Engineer: What surface does this nanobody cover on its target, an NADPH-dependent FMN reductase-like domain-containing protein from Bacteroidota?

Analyst: A largely hydrophobic patch made of strands, the last helix and the chain's tail. All structures and binding outcomes here come from computation, not measurement.

Engineer: The target sequence is: MKLLVSGSPHLESSNSRFLAAIGQLSGTGEYLPATYLAELPVFQPALDHAPWPANVLRWREDVASAEAIFICTPAYLHNIPGVLKNALDWLASSGEMSGKSVVAMTLTPNAPRGEKAMQSLLWSLSALDARVVAAAPFYRDDVRTDSESQFTNPATAEMLQALLEMLP

The starting binder, numbered sequentially rather than by an antibody scheme, is: QVQLVESGGGLVQAGDSLRLSCAASGRTDTIQLMGWFRQAPGKERERVASIGWNGDWRDYADSVKGRFTISRDNAKRTLYLQMNTLKPEDTAVYYCAALGTFFKLYWGQGTQVTVSS

A model of the two together, with the target as the first chain:
Amino acid sequence: MKLLVSGSPHLESSNSRFLAAIGQLSGTGEYLPATYLAELPVFQPALDHAPWPANVLRWREDVASAEAIFICTPAYLHNIPGVLKNALDWLASSGEMSGKSVVAMTLTPNAPRGEKAMQSLLWSLSALDARVVAAAPFYRDDVRTDSESQFTNPATAEMLQALLEMLP
Amino acid sequence: QVQLVESGGGLVQAGDSLRLSCAASGRTDTIQLMGWFRQAPGKERERVASIGWNGDWRDYADSVKGRFTISRDNAKRTLYLQMNTLKPEDTAVYYCAALGTFFKLYWGQGTQVTVSS
């Protein structure tokens, strides 16, 4: 089971479509989208005790059970969106990300946008003791899909297929 | 540009050992991870082993666990596959692969390993 995490608060975003296309390209693994990050309560240390909110427990369980995690995020104010940062904050005390294989990606309109958001994401993943196996920026034109949800840039599909083959 | 050159393949008997090498040249500073793949006649290419850039993690296909060891010498820019207790099922062309920045994939030309019973 591989977990697909969009940093966009919108369920039908470019990030969600990109991740869905990656999952479809695999053809072999089970992929689970995390469609509920915007519903997580704002992290507060005072709330980080039993009984936890049900959606926090779901998020932790999905991360714990994932063999690998694919994160694709836009850049908001040169940083990762608040919903993504909040989801990561909920993992700090419980450790589900520790040793987890993570592919970190940004999706922004054009280069070189997203560089600082990637840096921020990688700092948070490092603090969570994640194993970032690969990281790359993507731009809107690189990830366009046709009416069949296939990448129109065959180089993009080839690169992602190769990444999928090299992951544990 | 990254170039990968495999060596060390050959014909051996079941139970023997071989060590494959993959020399990397060019922009090797852009490599994020490397691996060994193999393709037997009439079969799809399969991953054998993967290793992170600095050797901080390794993973193996179930069929080779305990028998094969992937390693990397950063000073020599060389990837290794130590193959012990070889079986006829290990007969294949073995390919070195590297994933660079922007997920660019580089392949070597392959080296033949033949294990006779």

One mutant changes binder Gln32 to Ile, Met34 to Phe and Trp57 to Tyr. Gln32 touches target Ala134 and hydrogen-bonds to Ala135's backbone, Met34 grazes target Met166, and Trp57 lies against target Arg131 and Val133. Is complex formation favoured or disfavoured?

Analyst: Strongly disfavoured in the prediction, with no reliable docking. Isoleucine cannot make glutamine's side-chain hydrogen bond, which may matter, but the mutations can't be separated. The starting design remains the incumbent, our best so far.

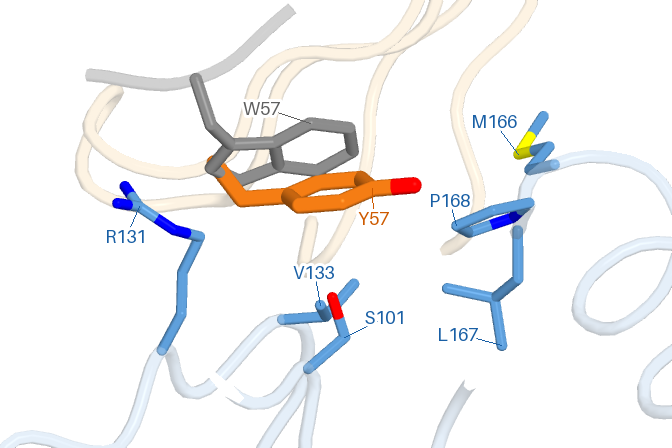
Trp57 to Tyr near target Arg131, Val133 and Met166, with the old side chain gray, the new one orange and target residues blue, as in every close-up. Each close-up shows one of several predicted models, with close polar atoms joined by dashes; some don't hold up in repeat predictions, and the text doesn't count them.

Engineer: Binder Leu33, in CDR1, rests on target Met166. Is Leu33 to Asn a gain-of-affinity substitution?

Analyst: No, predicted affinity falls sharply, and the binder finds no convincing position. A polar amide is probably a poor partner for a greasy methionine.

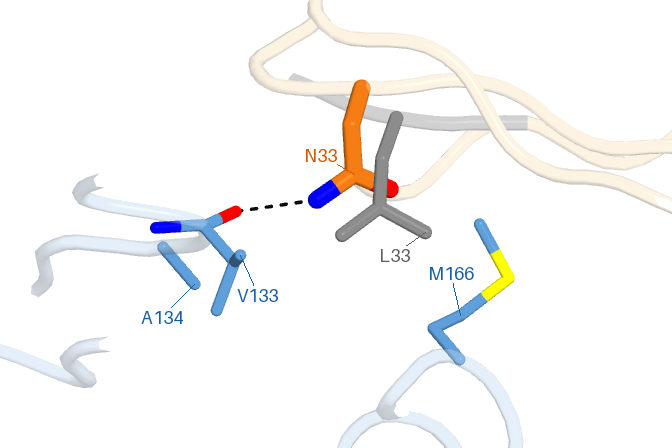
Leu33 to Asn beside target Val133, Ala134 and Met166.

Engineer: Does Trp57 to Phe, at the CDR2 contact with target Arg131 and Val133, weaken or strengthen the association?

Analyst: It strengthens the modelled association, and this mutant becomes the incumbent. Phe57 keeps both partners and adds target Ser101 and Leu167, while binder Leu99 now meets target Met166. A smaller ring may settle more closely between the strands and the tail.

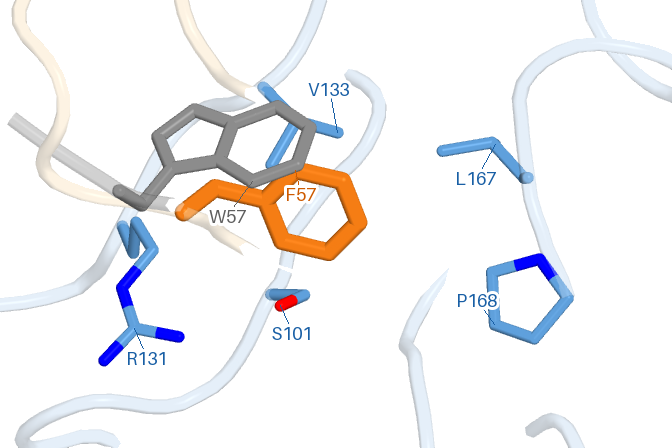
Trp57 to Phe among target Ser101, Arg131, Val133 and Leu167.

Engineer: Consider Gly52 to Asn, where CDR2 has no steady contact. Does it raise, lower or preserve binding?

Analyst: It raises predicted binding and is carried forward with Phe57. Asn52 just brushes target Val132 and Val133. A modest side chain may fill space that glycine leaves empty, though such light contact explains little.

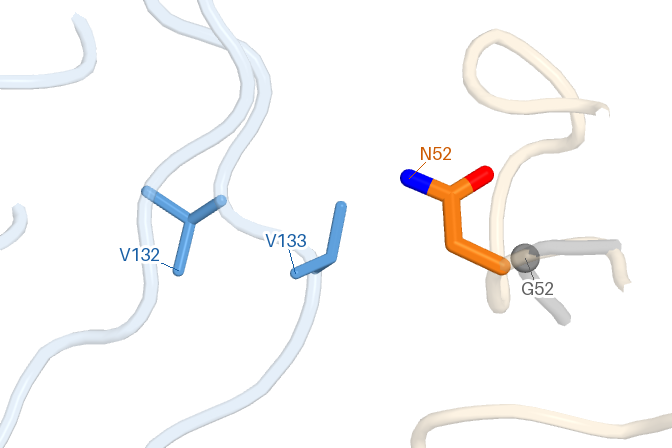
Gly52 to Asn next to target Val132 and Val133.

Engineer: Binder Leu33 now touches target Val133 and Met166, Asp56 touches and makes a backbone hydrogen bond with target Arg131, and Leu99 meets target Ala162, Leu163 and Met166. Should combining Leu33 to Trp, Asp56 to Ser and Leu99 to Phe be avoided?

Analyst: Yes, expected binding drops steeply, and no trustworthy complex emerges. Two larger rings may crowd target Met166, although the serine could also contribute.

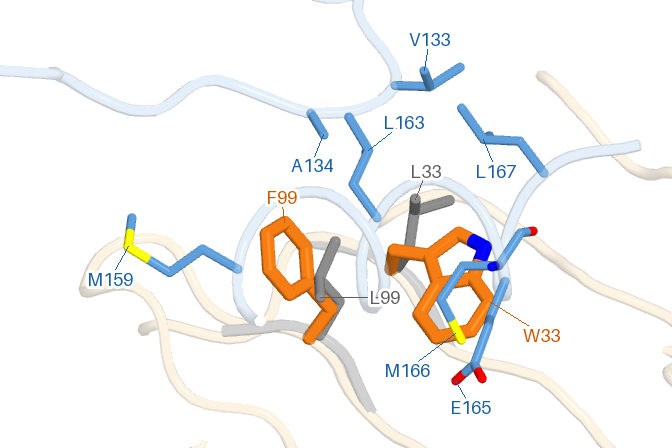
Leu99 to Phe and Leu33 to Trp, overlaid on the incumbent's pose, near target Val133, Leu163 and Met166.

Engineer: Next come Ser50 to Asn, Asn52 to Ile and Phe102 to Thr. Ser50 hydrogen-bonds to target Met166's backbone, Asn52 brushes target Val132 and Val133, and Phe102 leans on target Pro137. Do they favour complex formation?

Analyst: They heavily disfavour it in the model, leaving the binder's placement uncertain. The longer asparagine might not fit serine's hydrogen-bond geometry, but no mutation is tested alone here.

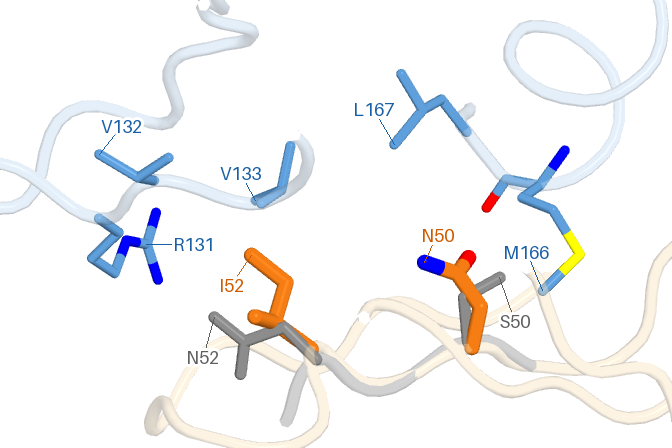
Asn52 to Ile and Ser50 to Asn, overlaid on the incumbent's pose, near target Val132, Val133 and Met166.

Engineer: Take Arg58 to Ile, Leu99 to Ile and Phe103 to Trp. Arg58 has no steady partner, and Leu99 lies on the target's helix. Phe103, in CDR3, spans target Ala134 to Ala136, Phe138, Met159, Leu160 and Leu163. Is affinity gained?

Analyst: Yes, predicted affinity improves, and all three join the incumbent. Ile58 still has no steady partner. Ile99 trades target Ala162 for Met159, keeping Leu163 and Met166. Trp103 packs against target Met105, Ala134, Ala136, Phe138 and Met159, and hydrogen-bonds to the backbone of Ala136 and Pro137.

Elsewhere, binder Asn52 gains a hydrogen bond to target Val132's backbone, and binder Arg47 and Ser50 pack against target Glu165 and Met166 respectively. Tryptophan plausibly suits a hydrophobic site edged with exposed backbone, since its ring carries an NH, but credit belongs to the trio.

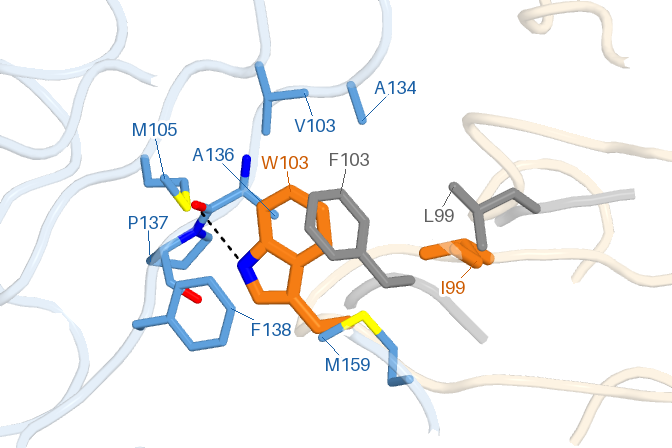
Phe103 to Trp and Leu99 to Ile with target Met105, Ala136, Pro137, Phe138 and Met159.

Engineer: Binder Leu105 sits on the target's helix at Glu158, Met159 and Ala162. Does Leu105 to Ile weaken or strengthen the association?

Analyst: It weakens the computed association, so leucine stays. Ile105 keeps Glu158 and Met159 but loses Ala162. Binder Phe37 picks up that alanine and Trp103 reaches target Leu163, evidently without compensating. Branching nearer the backbone probably fits this helix face less well.

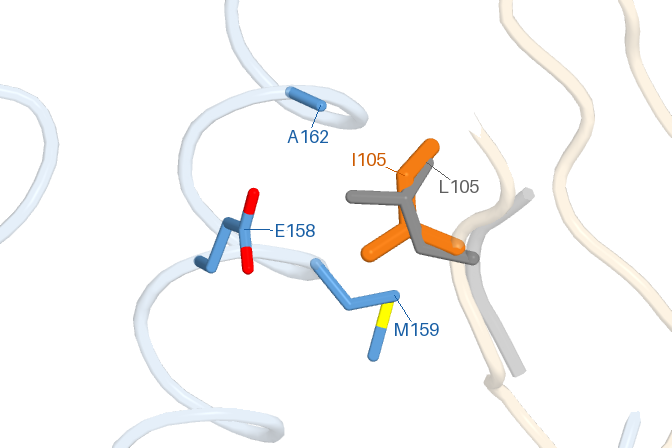
Leu105 to Ile against target Glu158, Met159 and Ala162.

Engineer: Consider Leu33 to Met, Asn52 to Trp and Phe102 to Tyr. Leu33 touches target Val133 and Met166, Asn52 holds target Val132's backbone and touches Val133, and Phe102 now has no steady partner. Is binding raised, lowered or preserved?

Analyst: Greatly lowered, by prediction. Met33 swaps target Val133 for Leu163, Trp52 reaches target Leu167 but loses the hydrogen bond, and Tyr102 stays unengaged. Binder Ile99 gains target Ala162, but binder Arg45 loses its salt bridge to target Glu165, and binder Asp56 lets go of target Arg131. Such scattered losses suggest that the binder shifts, perhaps to accommodate the tryptophan.

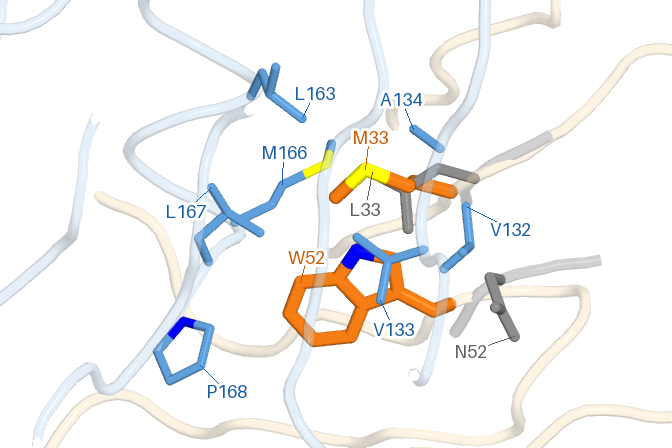
Asn52 to Trp and Leu33 to Met near target Val133, Leu163, Met166 and Leu167.

Engineer: Should Gln32 to Tyr, Leu33 to Tyr and Trp103 to Ile be avoided together? The old residues hold, respectively, target Ala134 and Ala135, Val133 and Met166, and the site around Ala136 and Phe138.

Analyst: Yes, predicted binding plunges, with no credible binding mode. Isoleucine lacks tryptophan's breadth and NH, and the tyrosines may crowd the strand. Any of these could be responsible.

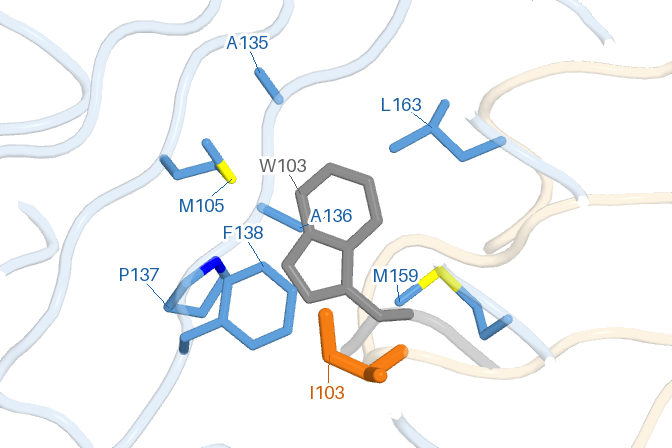
Trp103 to Ile, overlaid on the incumbent's pose, near target Met105, Ala136, Phe138 and Met159.

Engineer: Another mutant combines Leu33 to Tyr, Gly35 to Thr and Phe57 to Met. Leu33 contacts target Met166 and Val133, Gly35 grazes that methionine, and Phe57 touches target Ser101, Arg131, Val133, Leu167 and Pro168. Is complex formation favoured?

Analyst: It is predicted to be strongly disfavoured, and the docking is unresolved. Added bulk around target Met166 or loss of the binder's ring at 57 could explain it.

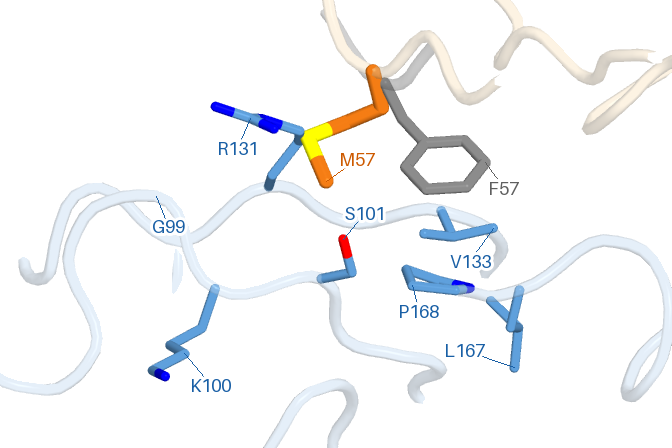
Phe57 to Met, overlaid on the incumbent's pose, near target Ser101, Arg131, Val133 and Leu167.

Engineer: At that same site between the target's strands and tail, is Phe57 to Tyr alone a gain-of-affinity substitution?

Analyst: No, computed affinity is about unchanged, and Phe57 stays. Tyr57 loses target Leu167, keeps the other partners and hydrogen-bonds to target Met166's backbone, possibly an even trade. This suggests that the first mutant suffers more from its changes at binder 32 or 34, although its background differs.

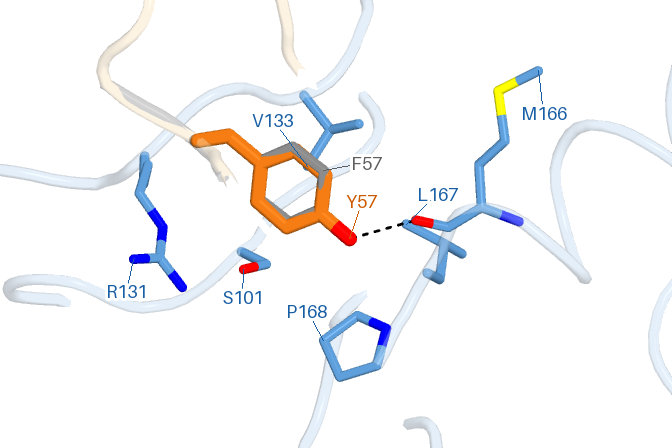
Phe57 to Tyr among target Arg131, Val133, Met166 and Leu167.

Engineer: Binder Gln32 hydrogen-bonds to target Ala135, Asp59 touches target Pro168, and Leu105 covers target Glu158, Met159 and Ala162. Do Gln32 to Trp, Asp59 to Val and Leu105 to Arg weaken or strengthen the association?

Analyst: They weaken it severely in the prediction, and no dependable arrangement appears. Tryptophan may be too large against the strand, and arginine puts charge on a partly hydrophobic helix face. The individual effects are unknown.

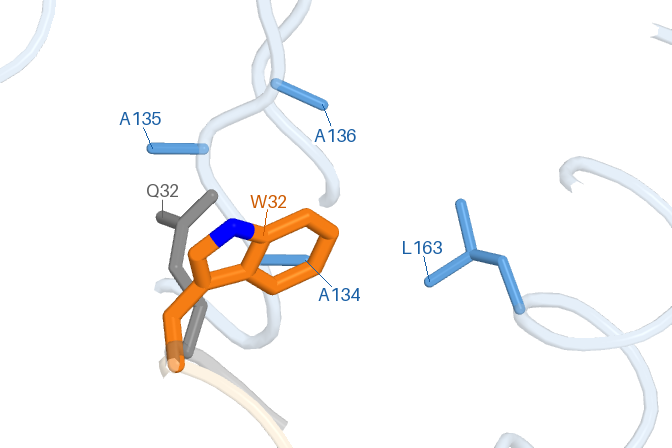
Gln32 to Trp beside target Ala134, Ala135 and Ala136.

Engineer: Consider Phe102 to Ala, at a CDR3 position lacking steady contact in the incumbent. Does it raise, lower or preserve binding?

Analyst: It roughly preserves predicted binding, and the incumbent stands. Alanine has no steady partner either, so the ring seems dispensable in this design.

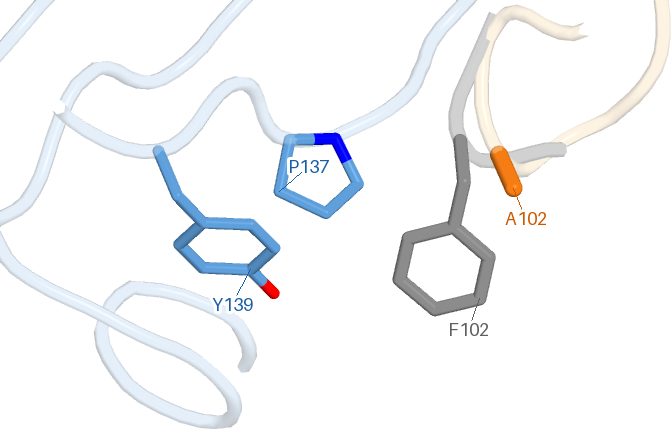
Phe102 to Ala near target Pro137 and Tyr139.

Engineer: Binder Asn52 hydrogen-bonds to target Val132's backbone and touches Val133. Should Asn52 to Val be avoided?

Analyst: Not necessarily; it is predicted to be about neutral, though Asn52 is kept. Valine touches Val133 without the hydrogen bond, while binder Asp56 loses target Arg131 and binder Phe57 loses target Ser101. The contacts don't explain why this costs so little. Modest bulk at 52 may matter more than the bond.

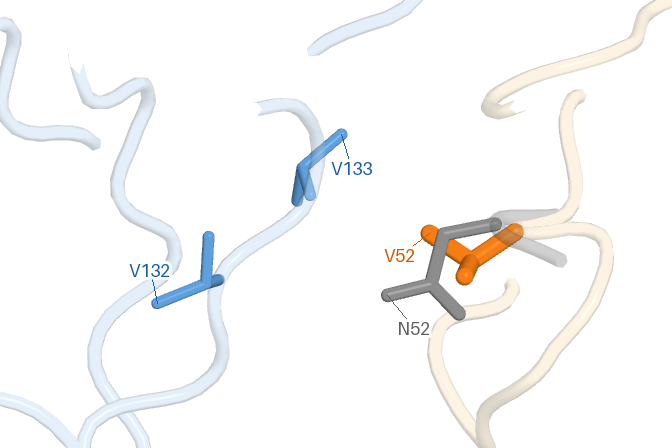
Asn52 to Val next to target Val132 and Val133.

Engineer: Which design comes out best overall?

Analyst: The one carrying Gly52 to Asn, Trp57 to Phe, Arg58 to Ile, Leu99 to Ile and Phe103 to Trp. It is predicted to bind far better than the start, with a confidently modelled interface.

Its sequence is: QVQLVESGGGLVQAGDSLRLSCAASGRTDTIQLMGWFRQAPGKERERVASINWNGDFIDYADSVKGRFTISRDNAKRTLYLQMNTLKPEDTAVYYCAAIGTFWKLYWGQGTQVTVSS

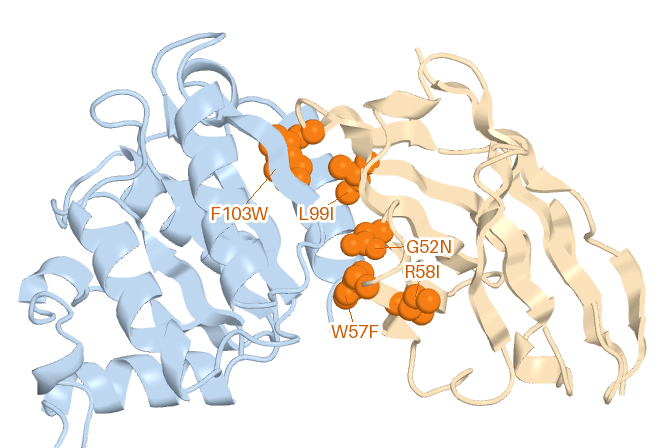
The whole final complex, with the target pale blue, the binder pale orange and side chains that differ from the start as orange spheres.

Engineer: What does this target want from a binder?

Analyst: The predictions favour close hydrophobic packing around target Val133, Met159 and Met166, bordered by hydrogen bonds to exposed backbone. On the binder, that means leucine at 33 and 105, a single aromatic ring at 57, and a modest side chain such as asparagine or valine at 52. Trp103 and Ile99 are favoured as part of a set with Ile58, while position 102 tolerates alanine.

The best model also keeps binder Gln32 and Ser50 bonded to target backbone, and framework Phe37, Arg45 and Arg47 around target Glu165, with Arg45 forming the salt bridge. The predictions argue against asparagine at binder 33 and isoleucine at 105. They also discourage replacing Gln32 or crowding target Met166 with larger residues, although that evidence comes only from combined mutations.